# A helical minibinder against NrdH-redoxin

The starting design is a 93-residue minibinder that rests its first two helices against NrdH-redoxin from Methanomicrobiales.

Target sequence: MGAGFIVYTLEFCPRCEILKEFLSNRQISYTIADMSSAKALTELRMNGVFVQEAPVLQSGKKFLTSKDLFTGDQVNEETVLQLC

Starting binder sequence: NNEIELFKKIFKSIKELKIELIEREEEEELSEEERRYNKRKIRTLIEFIIEQAAYLREFLEENAGELSEEEIKLLKEIFKKFLRYIAILSRRA

This is the structural model for those sequences.
């Protein structure tokens, strides 16, 4: 429907896997950006996102950090779905 | 050891992005907006490299006694390349 999501991930990231599964289960399309790369980190900085913790979810010009996305290991469902 | 592998990975990633941004800047068909965006990316990469160089310097100062001569040499070479990349990119920003 709208612009797809970009999920910024790292290796060995349980929250990253939970977010990807959450999106996939709801048939929400996304692409992956490797947050250990200069390319992804530069893009985040250009948009005012300076966190080092994964995941980060991007929809258009809106960004949600891991702290925005999660309570414990549970995805904050309404927060994510409001970006759809 | 994990820290050293992380520095090697981020260095490789920085090198790849530097090449990409310089090649992009040399394209003749960029719009003014695209050229401006690419230069902003170059300036942002410079800032990132400065931070990585500072972090690497701190790591060396805190851990030199625990590193092999080979590891120290490798990290110092990476640090020198960070400084060189800053200079190269700054002429393009």
């Amino acid at each position: 429907m709208g612009a797809g999501f970009i999920v910024y991930t790292l290796e060995f990231c349980p929250r990253c896997e939970i977010l990807k599964e959450f999106l996939s289960n709801r048939q929400i399309s996304y692409t992956i950006a490797d947050m250990s790369s200069a390319k992804a980190l530069t893009e985040l900085r250009m948009n005012g996102v300076f966190v080092q913790e994964a995941p980060v979810l991007q929809s258009g010009k809106k960004f949600l950090t891991s702290k925005d996305l999660f309570t414990g290991d549970q995805v904050n469902e309404e927060t994510v779905l409001q970006l759809c | 050891n994990n820290e050293i592998e992380l520095f090697k990975k981020i260095f490789k990633s920085i090198k790849e992005l530097k090449i990409e941004l310089i090649e992009r800047e040399e394209e003749e068909e960029l719009s003014e907006e695209e050229r401006r965006y690419n230069k902003r990316k170059i300036r942002t990469l410079i800032e990132f490299i400065i931070e990585q160089a500072a972090y690497l310097r701190e790591f060396l100062e805190e851990n030199a006694g625990e590193l092999s001569e080979e590891e120290i040499k490798l990290l110092k070479e990476i640090f020198k390349k960070f400084l060189r990349y800053i200079a190269i990119l700054s002429r393009r920003a």

On the binder's first helix, Ile10, Ser13 and Leu17 lie along target Ser37, Ala38 and Thr42, with Ser13 hydrogen-bonding to the backbone of Ala38. On the second, Tyr37, Arg40, Lys41 and Thr44 gather around target Met46, while Phe48 covers target Ala38, Leu41 and Arg45. Salt bridges join binder Lys41 to target Glu43 and binder Glu51 to target Arg45.

All structures and outcomes here are computed rather than measured. Each variant is built on the best design so far and compared with it, and substitutions are always in the binder.

## 1. Positions 9 and 45

With glutamine in place of Lys9 and tyrosine in place of Leu45, the binder shows a large loss in predicted affinity. Lys9 has no steady target contact in the starting design, and Leu45 only grazes target Ala38 and Thr42. The variant has no reliable pose. A tyrosine ring may crowd the interface, but the two substitutions cannot be separated, and both are dropped.

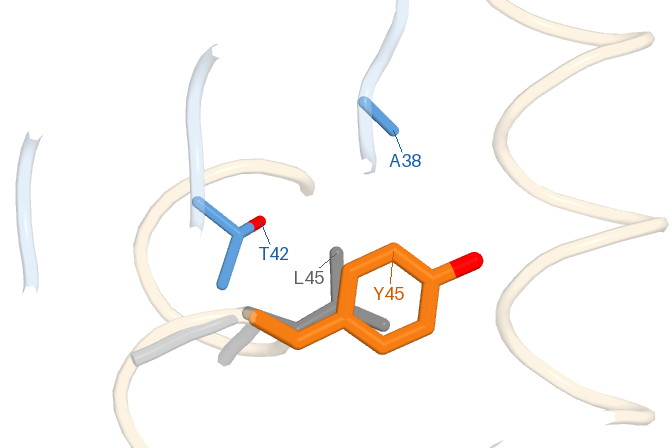
Tyrosine in place of Leu45 near target Ala38 and Thr42, with the old side chain gray, the new one orange and target residues blue. Throughout, dashed lines are the polar contacts of just the one model drawn; only those that persist from model to model count as bonds in the text.

## 2. Positions 2 and 56

Think of tyrosine in place of Asn2 and alanine in place of Leu56 as an upgrade to predicted binding. Neither position, on the first and second helix respectively, holds a steady target contact before or after, so the contacts do not explain the gain. Both substitutions are carried forward.

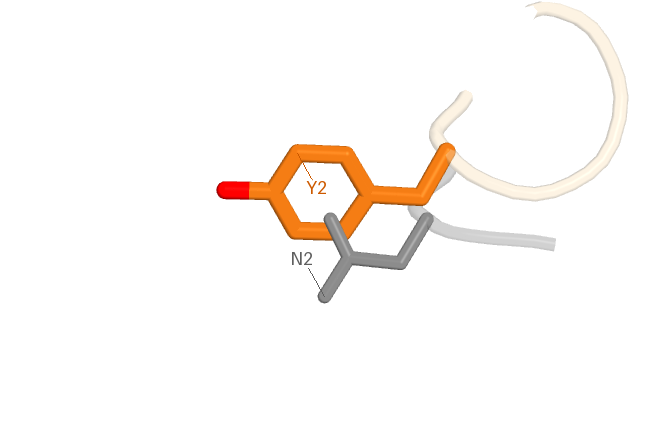
Tyrosine in place of Asn2, with no target residue close enough to draw.

## 3. Positions 20 and 37

Given serine in place of Glu20 and glutamate in place of Tyr37, modelled binding drops sharply. Binder Glu20 forms a salt bridge with target Lys39, while Tyr37 hydrogen-bonds to target Glu43 and lies against Met46. Serine cannot form a salt bridge, and the new glutamate could repel target Glu43. Either might explain why the variant finds no dependable pose, and neither is kept.

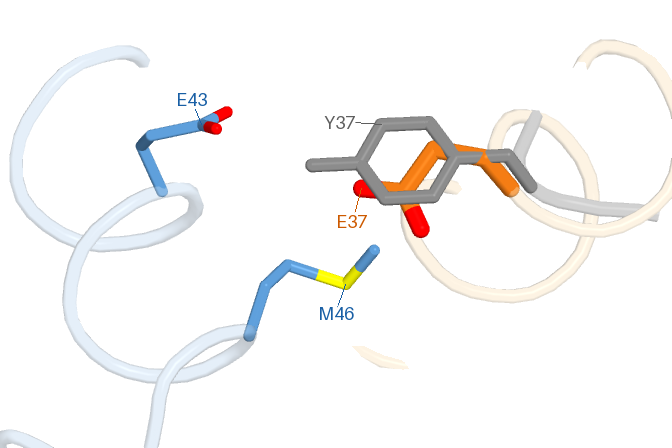
Glutamate in place of Tyr37 near target Glu43 and Met46, with the variant laid onto the earlier pose.

## 4. Position 48

There is reason to expect that leucine in place of Phe48 makes binding stronger. Leucine keeps the ring's contacts with target Ala38 and Leu41. Elsewhere, binder Ser13 now packs against Ala38, and binder Glu47 gains a salt bridge with target Arg45. The smaller hydrophobic side chain probably lets the second helix and its neighbor settle more snugly. Leu48 is carried forward.

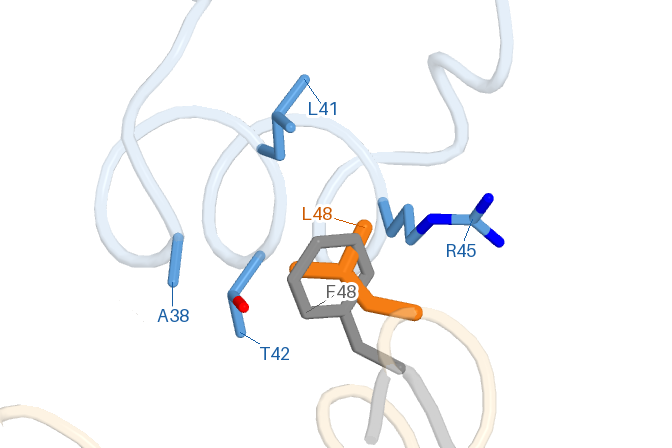
Leucine in place of Phe48 beside target Ala38, Leu41, Thr42 and Arg45.

## 5. Position 12

Glutamate in place of Lys12 is predicted to hurt binding badly. Neither side chain steadily touches the target, yet nearby binder Lys9 loses a hydrogen bond to target Ser36, and Ile10 leaves target Ser37 and Ala38. The charge reversal may act indirectly, by shifting this end of the first helix. Lys12 stays.

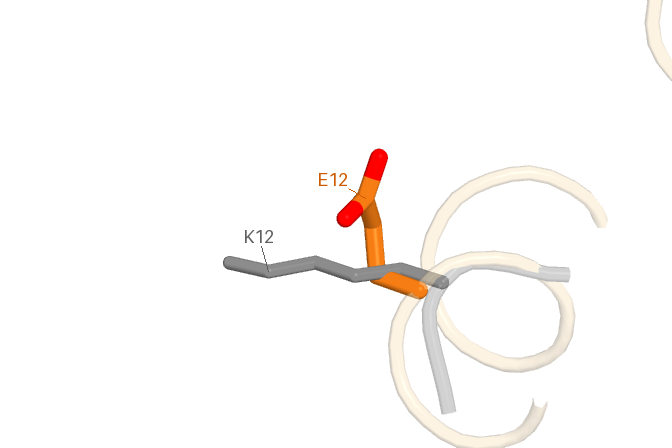
Glutamate in place of Lys12, with no target residue in drawing range.

## 6. Position 13

With glutamate in place of Ser13, the binder loses predicted affinity. Glutamate keeps the contact with target Ser37 and the hydrogen bond to the Ala38 backbone, but no longer packs against Ala38. Binder Lys41 gains contact with target Thr42, while Lys9 loses its bond to target Ser36 and Ile10 loses Ser37 and Ala38. A long, charged side chain seems to fit poorly where the chains come so close. Ser13 is retained.

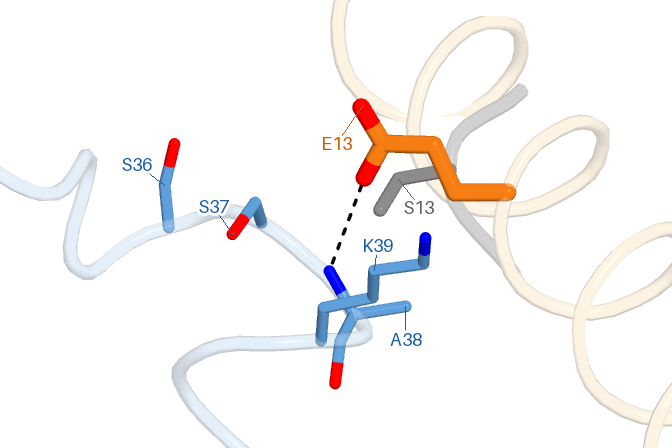
Glutamate in place of Ser13 beside target Ser36, Ser37, Ala38 and Lys39.

## 7. Positions 14, 17 and 51

Taken together, phenylalanine in place of Ile14, lysine in place of Leu17 and aspartate in place of Glu51 are a downgrade to modelled binding. The binder adopts a different pose. Position 14 moves from target Ala38 to Thr42, and position 17 leaves both for contact with target Met46 and a salt bridge with Glu43. Asp51 lacks the salt bridge to target Arg45. The new contacts apparently do not replace the original fit around Ala38, and the variant is set aside.

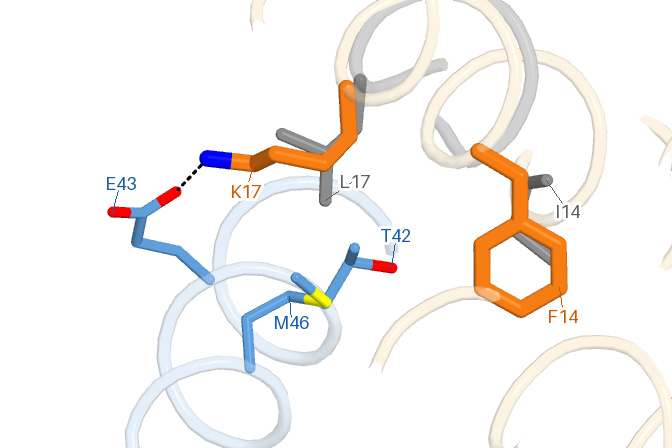
Lysine in place of Leu17 and phenylalanine in place of Ile14 near target Thr42, Glu43 and Met46, with the old binder laid onto the new pose.

## 8. Positions 10 and 20

Given tyrosine in place of Ile10 and tryptophan in place of Glu20, computed binding falls steeply. Tyrosine extends position 10's reach beyond target Ser37 and Ala38 to Ser36 and Leu41, while tryptophan gives up the salt bridge with target Lys39. Binder Ser13 and Leu48 lose their packing on Ala38, Leu48 picks up target Thr42 and Arg45, and Leu17 loses Thr42. The tyrosine may displace its neighbors, though the lost charge pair could also matter. Neither substitution is kept.

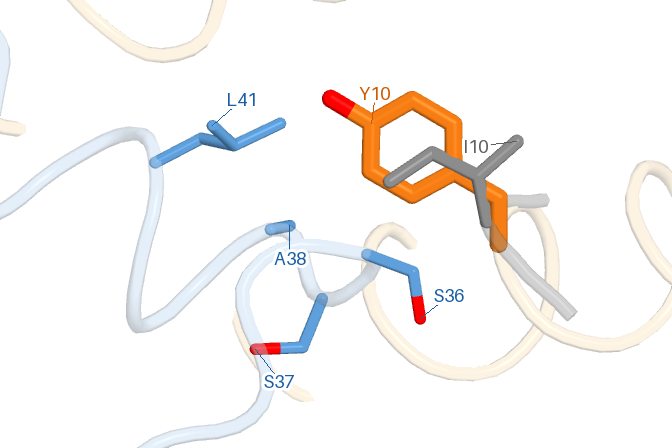
Tyrosine in place of Ile10 beside target Ser36, Ser37, Ala38 and Leu41.

## 9. Positions 13 and 40

Valine in place of Ser13 and isoleucine in place of Arg40 are expected to make binding much weaker. The original side chains hydrogen-bond to the target backbone, Ser13 at Ala38 and Arg40 at Met46, and pack against those residues. Their branched, nonpolar replacements cannot make such bonds, which may be why no convincing pose emerges. Both are discarded.

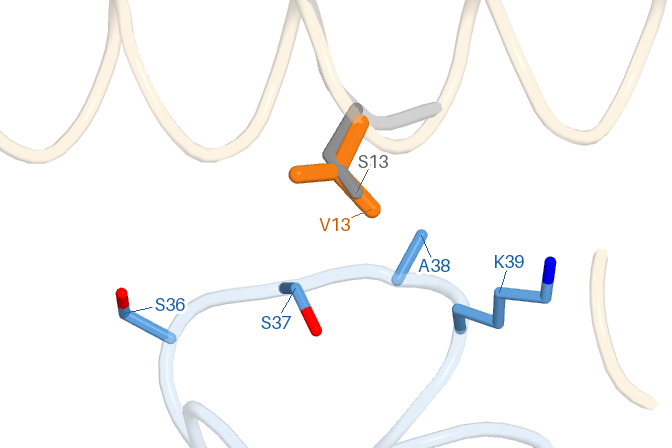
Valine in place of Ser13 near target Ser36, Ser37, Ala38 and Lys39, with the variant laid onto the earlier pose.

## 10. Positions 17, 37 and 47

Alanine in place of Leu17, glutamate in place of Tyr37 and arginine in place of Glu47 together hurt predicted binding severely. No trustworthy pose remains. Alanine is probably too short to cover target Ala38 and Thr42 as leucine does, and glutamate removes the ring from target Met46. Arginine puts a like charge where Glu47 pairs with target Arg45. Any of these could contribute, and none is kept.

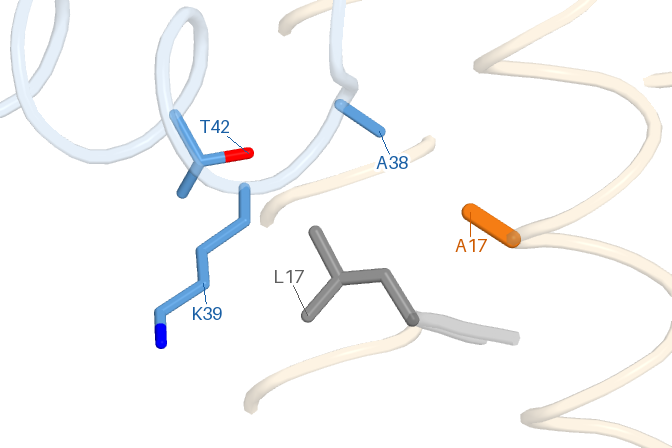
Alanine in place of Leu17 near target Ala38, Lys39 and Thr42.

## 11. Position 9

With arginine in place of Lys9, predicted affinity is about level with the best design so far. Lysine forms a salt bridge with target Asp34 and a hydrogen bond with Ser36, whereas arginine pairs with target Glu11. This acidic edge of the target seems to accept either positive side chain. Lys9 stays.

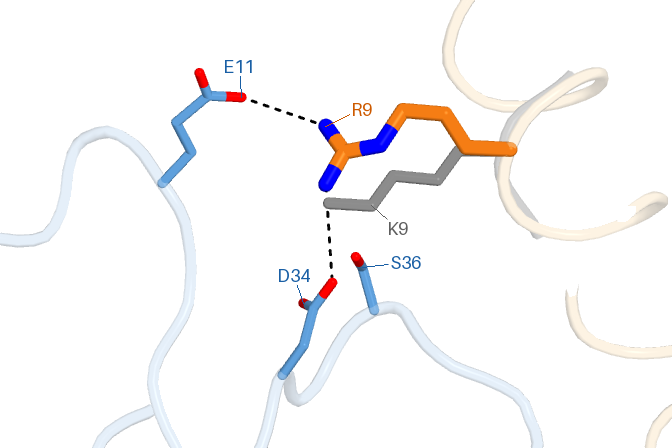
Arginine in place of Lys9 near target Glu11, Asp34 and Ser36.

## 12. Positions 5, 10 and 44

Think of arginine in place of Glu5, methionine in place of Ile10 and valine in place of Thr44 as an upgrade to computed binding. Position 5 has no steady target contact either way. Met10 keeps target Ser37 and Ala38, and Val44 keeps target Thr42, Arg45 and Met46. Binder Lys41 gains contact with Thr42, while Glu47 loses its salt bridge to Arg45.

Valine trades threonine's hydroxyl for a methyl, which may suit the greasy surface near Met46, and flexible methionine may mold better to the target. No substitution can be credited alone, and all three are carried forward.

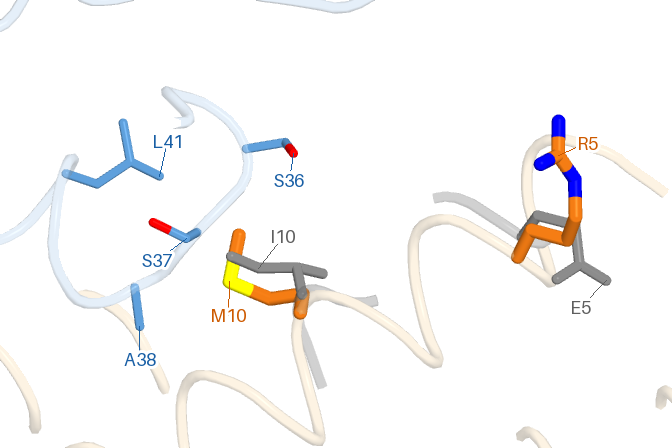
Methionine in place of Ile10 and arginine in place of Glu5, with target Ser36, Ser37, Ala38 and Leu41.

## 13. Positions 14, 17 and 41

Given alanine in place of Ile14, phenylalanine in place of Leu17 and tyrosine in place of Lys41, modelled binding drops a long way. Ala14 only brushes target Ala38, and Phe17 trades Ala38 for target Lys39 while keeping Thr42. Tyr41 still covers target Thr42 and Met46, and meets Glu43 through packing and a hydrogen bond instead of a salt bridge. Thinner cover over Ala38 is a plausible cause of the loss. The variant is dropped.

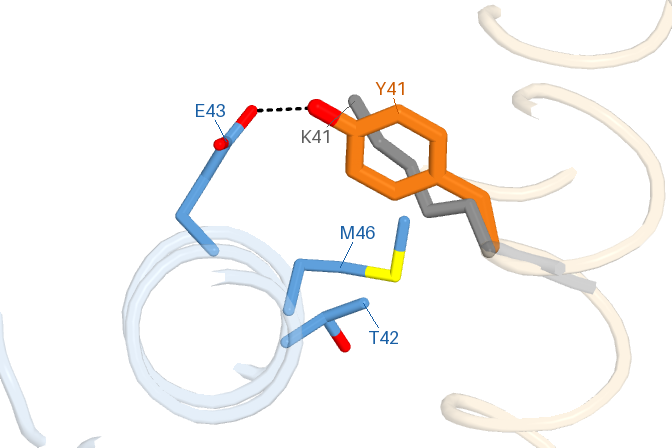
Tyrosine in place of Lys41 beside target Thr42, Glu43 and Met46.

## 14. Positions 6, 41 and 51

There is reason to expect that methionine in place of Leu6, tyrosine in place of Lys41 and aspartate in place of Glu51 leave binding about the same. Met6 skims target Glu11 and Ser36, where leucine has no steady contact. Tyr41 keeps target Thr42 and Met46 but not Glu43, and the shorter Asp51 still pairs with target Arg45. Binder Leu48 gains Arg45 as Leu17 loses Thr42. These changes may be minor or may offset each other, and none is adopted.

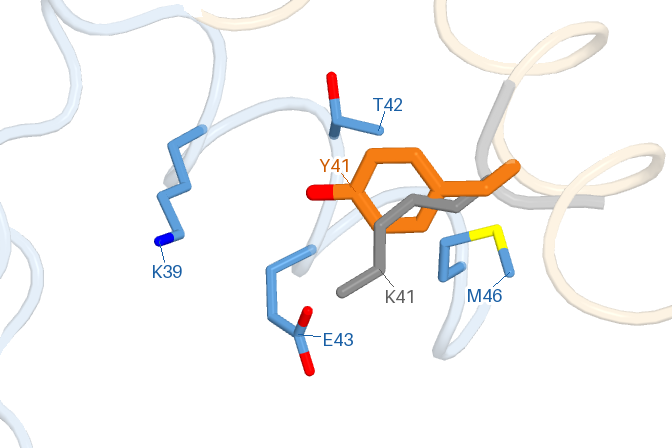
Tyrosine in place of Lys41 near target Lys39, Thr42, Glu43 and Met46.

## 15. Positions 9, 13 and 51

Tyrosine in place of Lys9, histidine in place of Ser13 and tyrosine in place of Glu51 are predicted to hurt binding greatly. The variant has no credible pose. The tyrosines remove the charges that pair with target Asp34 and Arg45, and histidine puts a ring where serine fits against target Ser37 and Ala38. Lost charge pairing and crowding are both plausible causes. All three are rejected.

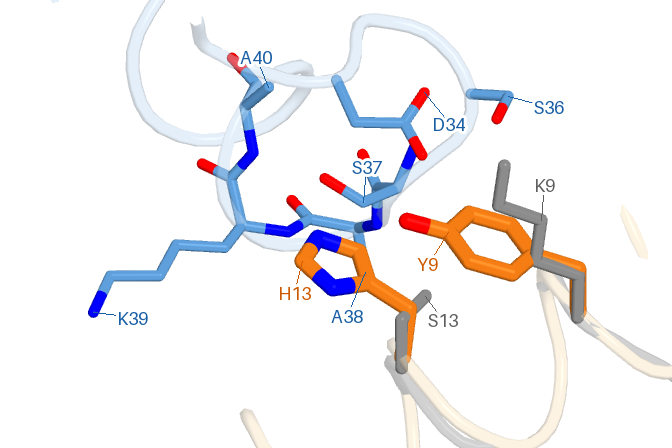
Histidine in place of Ser13 and tyrosine in place of Lys9, laid onto the earlier pose near target Asp34 and Ser36 through Ala40.

## 16. Positions 44 and 51

With tyrosine in place of Val44 and aspartate in place of Glu51, the binder shows a loss in computed affinity. Tyr44 keeps target Arg45 and Met46 and reaches Phe50, but loses Thr42. Asp51 lets go of Arg45, which pairs with binder Glu47 instead. Binder Ile14 loses target Ala38, and Leu48 loses target Leu41. Since aspartate is tolerated in variant 14, the bulky ring is the likelier cause, though it is not tested alone. Val44 and Glu51 remain.

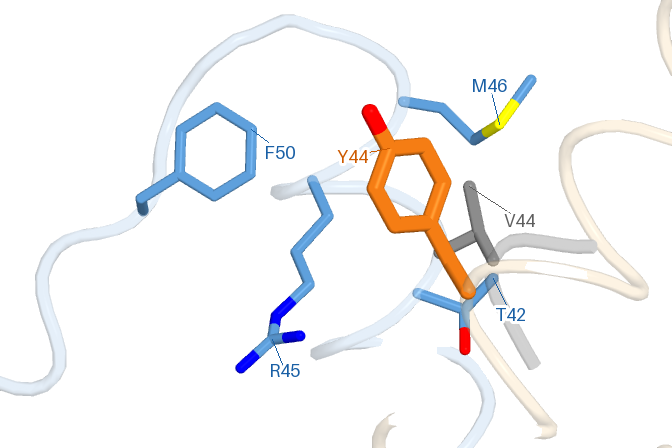
Tyrosine in place of Val44 beside target Thr42, Arg45, Met46 and Phe50.

## 17. Positions 28, 58 and 82

Glycine in place of Glu28, arginine in place of Glu58 and tryptophan in place of Phe82 are together neutral for predicted binding. They sit in a loop, the second helix and the third helix respectively, and none has a steady target contact before or after. They are not carried forward.

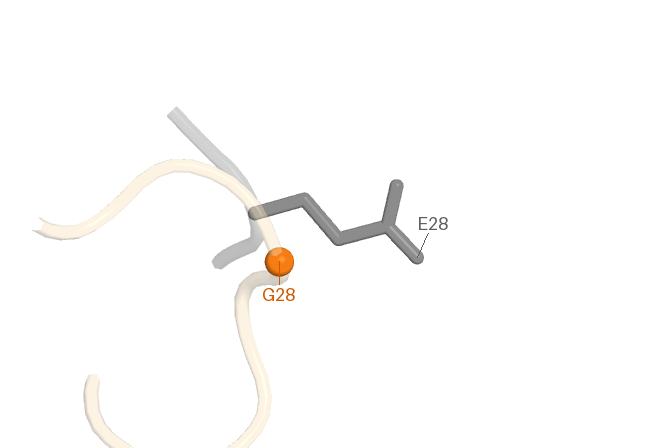
Glycine in place of Glu28, with no target residue near enough to show.

## 18. Position 41

Given tyrosine in place of Lys41 alone, modelled binding stays about level. The ring covers target Thr42 and Met46 as lysine does, but the salt bridge with target Glu43 goes, as does binder Leu17's contact with Thr42. That salt bridge therefore looks dispensable here, and the large loss in variant 13 more likely involves positions 14 and 17. Lys41 is retained.

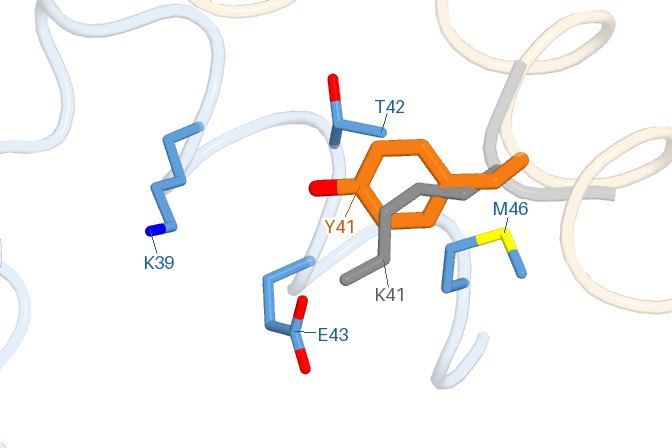
Tyrosine in place of Lys41, shown with target Lys39, Thr42, Glu43 and Met46.

## 19. Position 45

Methionine in place of Leu45 is expected to make binding weaker. Leucine lightly touches target Ala38 and Thr42, and methionine grazes only Thr42. So small a change in contacts explains little, although leucine's branched shape may better support the surrounding side chains. Leu45 stays.

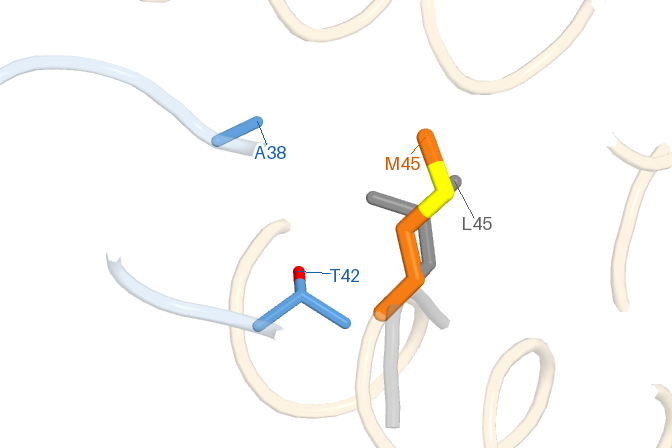
Methionine in place of Leu45 near target Ala38 and Thr42.

## The final design

The best design overall is variant 12, which carries Tyr2, Arg5, Met10, Val44, Leu48 and Ala56. It is predicted to bind far better than the starting design, and its interface is modelled with confidence. In this complex, binder Tyr2 also rests against target Phe12.

Final binder sequence: NYEIRLFKKMFKSIKELKIELIEREEEEELSEEERRYNKRKIRVLIELIIEQAAYAREFLEENAGELSEEEIKLLKEIFKKFLRYIAILSRRA

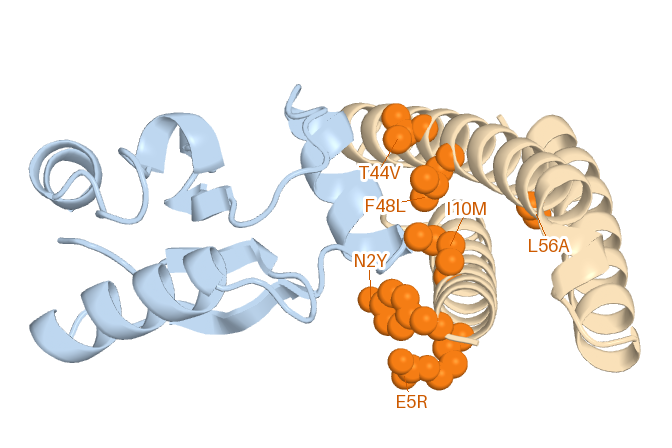
The whole final complex, with the target pale blue, the binder pale orange and side chains that differ from the start as orange spheres.

## What this target wants from a binder

The predictions favor a close fit of medium-sized hydrophobic side chains over the target helix bearing Ala38, Leu41, Thr42 and Met46. Binder Met10, Ile14, Leu17 and Leu48 surround target Ala38, and small, polar Ser13 hydrogen-bonds to its backbone. Leucine is preferred to phenylalanine at position 48 and to methionine at 45. Binder Tyr37, Arg40, Lys41 and a compact Val44 cover target Met46, with tyrosine an acceptable alternative at 41.

At the edges, the predictions favor a positive side chain at binder position 9, facing target Asp34 or Glu11, and an acidic one at 51 that reaches target Arg45. Lysine is much preferred to glutamate at binder position 12, despite having no steady contact.

They disfavor larger side chains at position 13 and changes that uncover target Ala38. Variants with tyrosine at binder position 10, 44 or 45, glutamate at 37, or a replacement for Glu20 also fare poorly, though each includes other substitutions. A side chain that reaches more of the target is no predicted advantage when its neighbors lose their fit.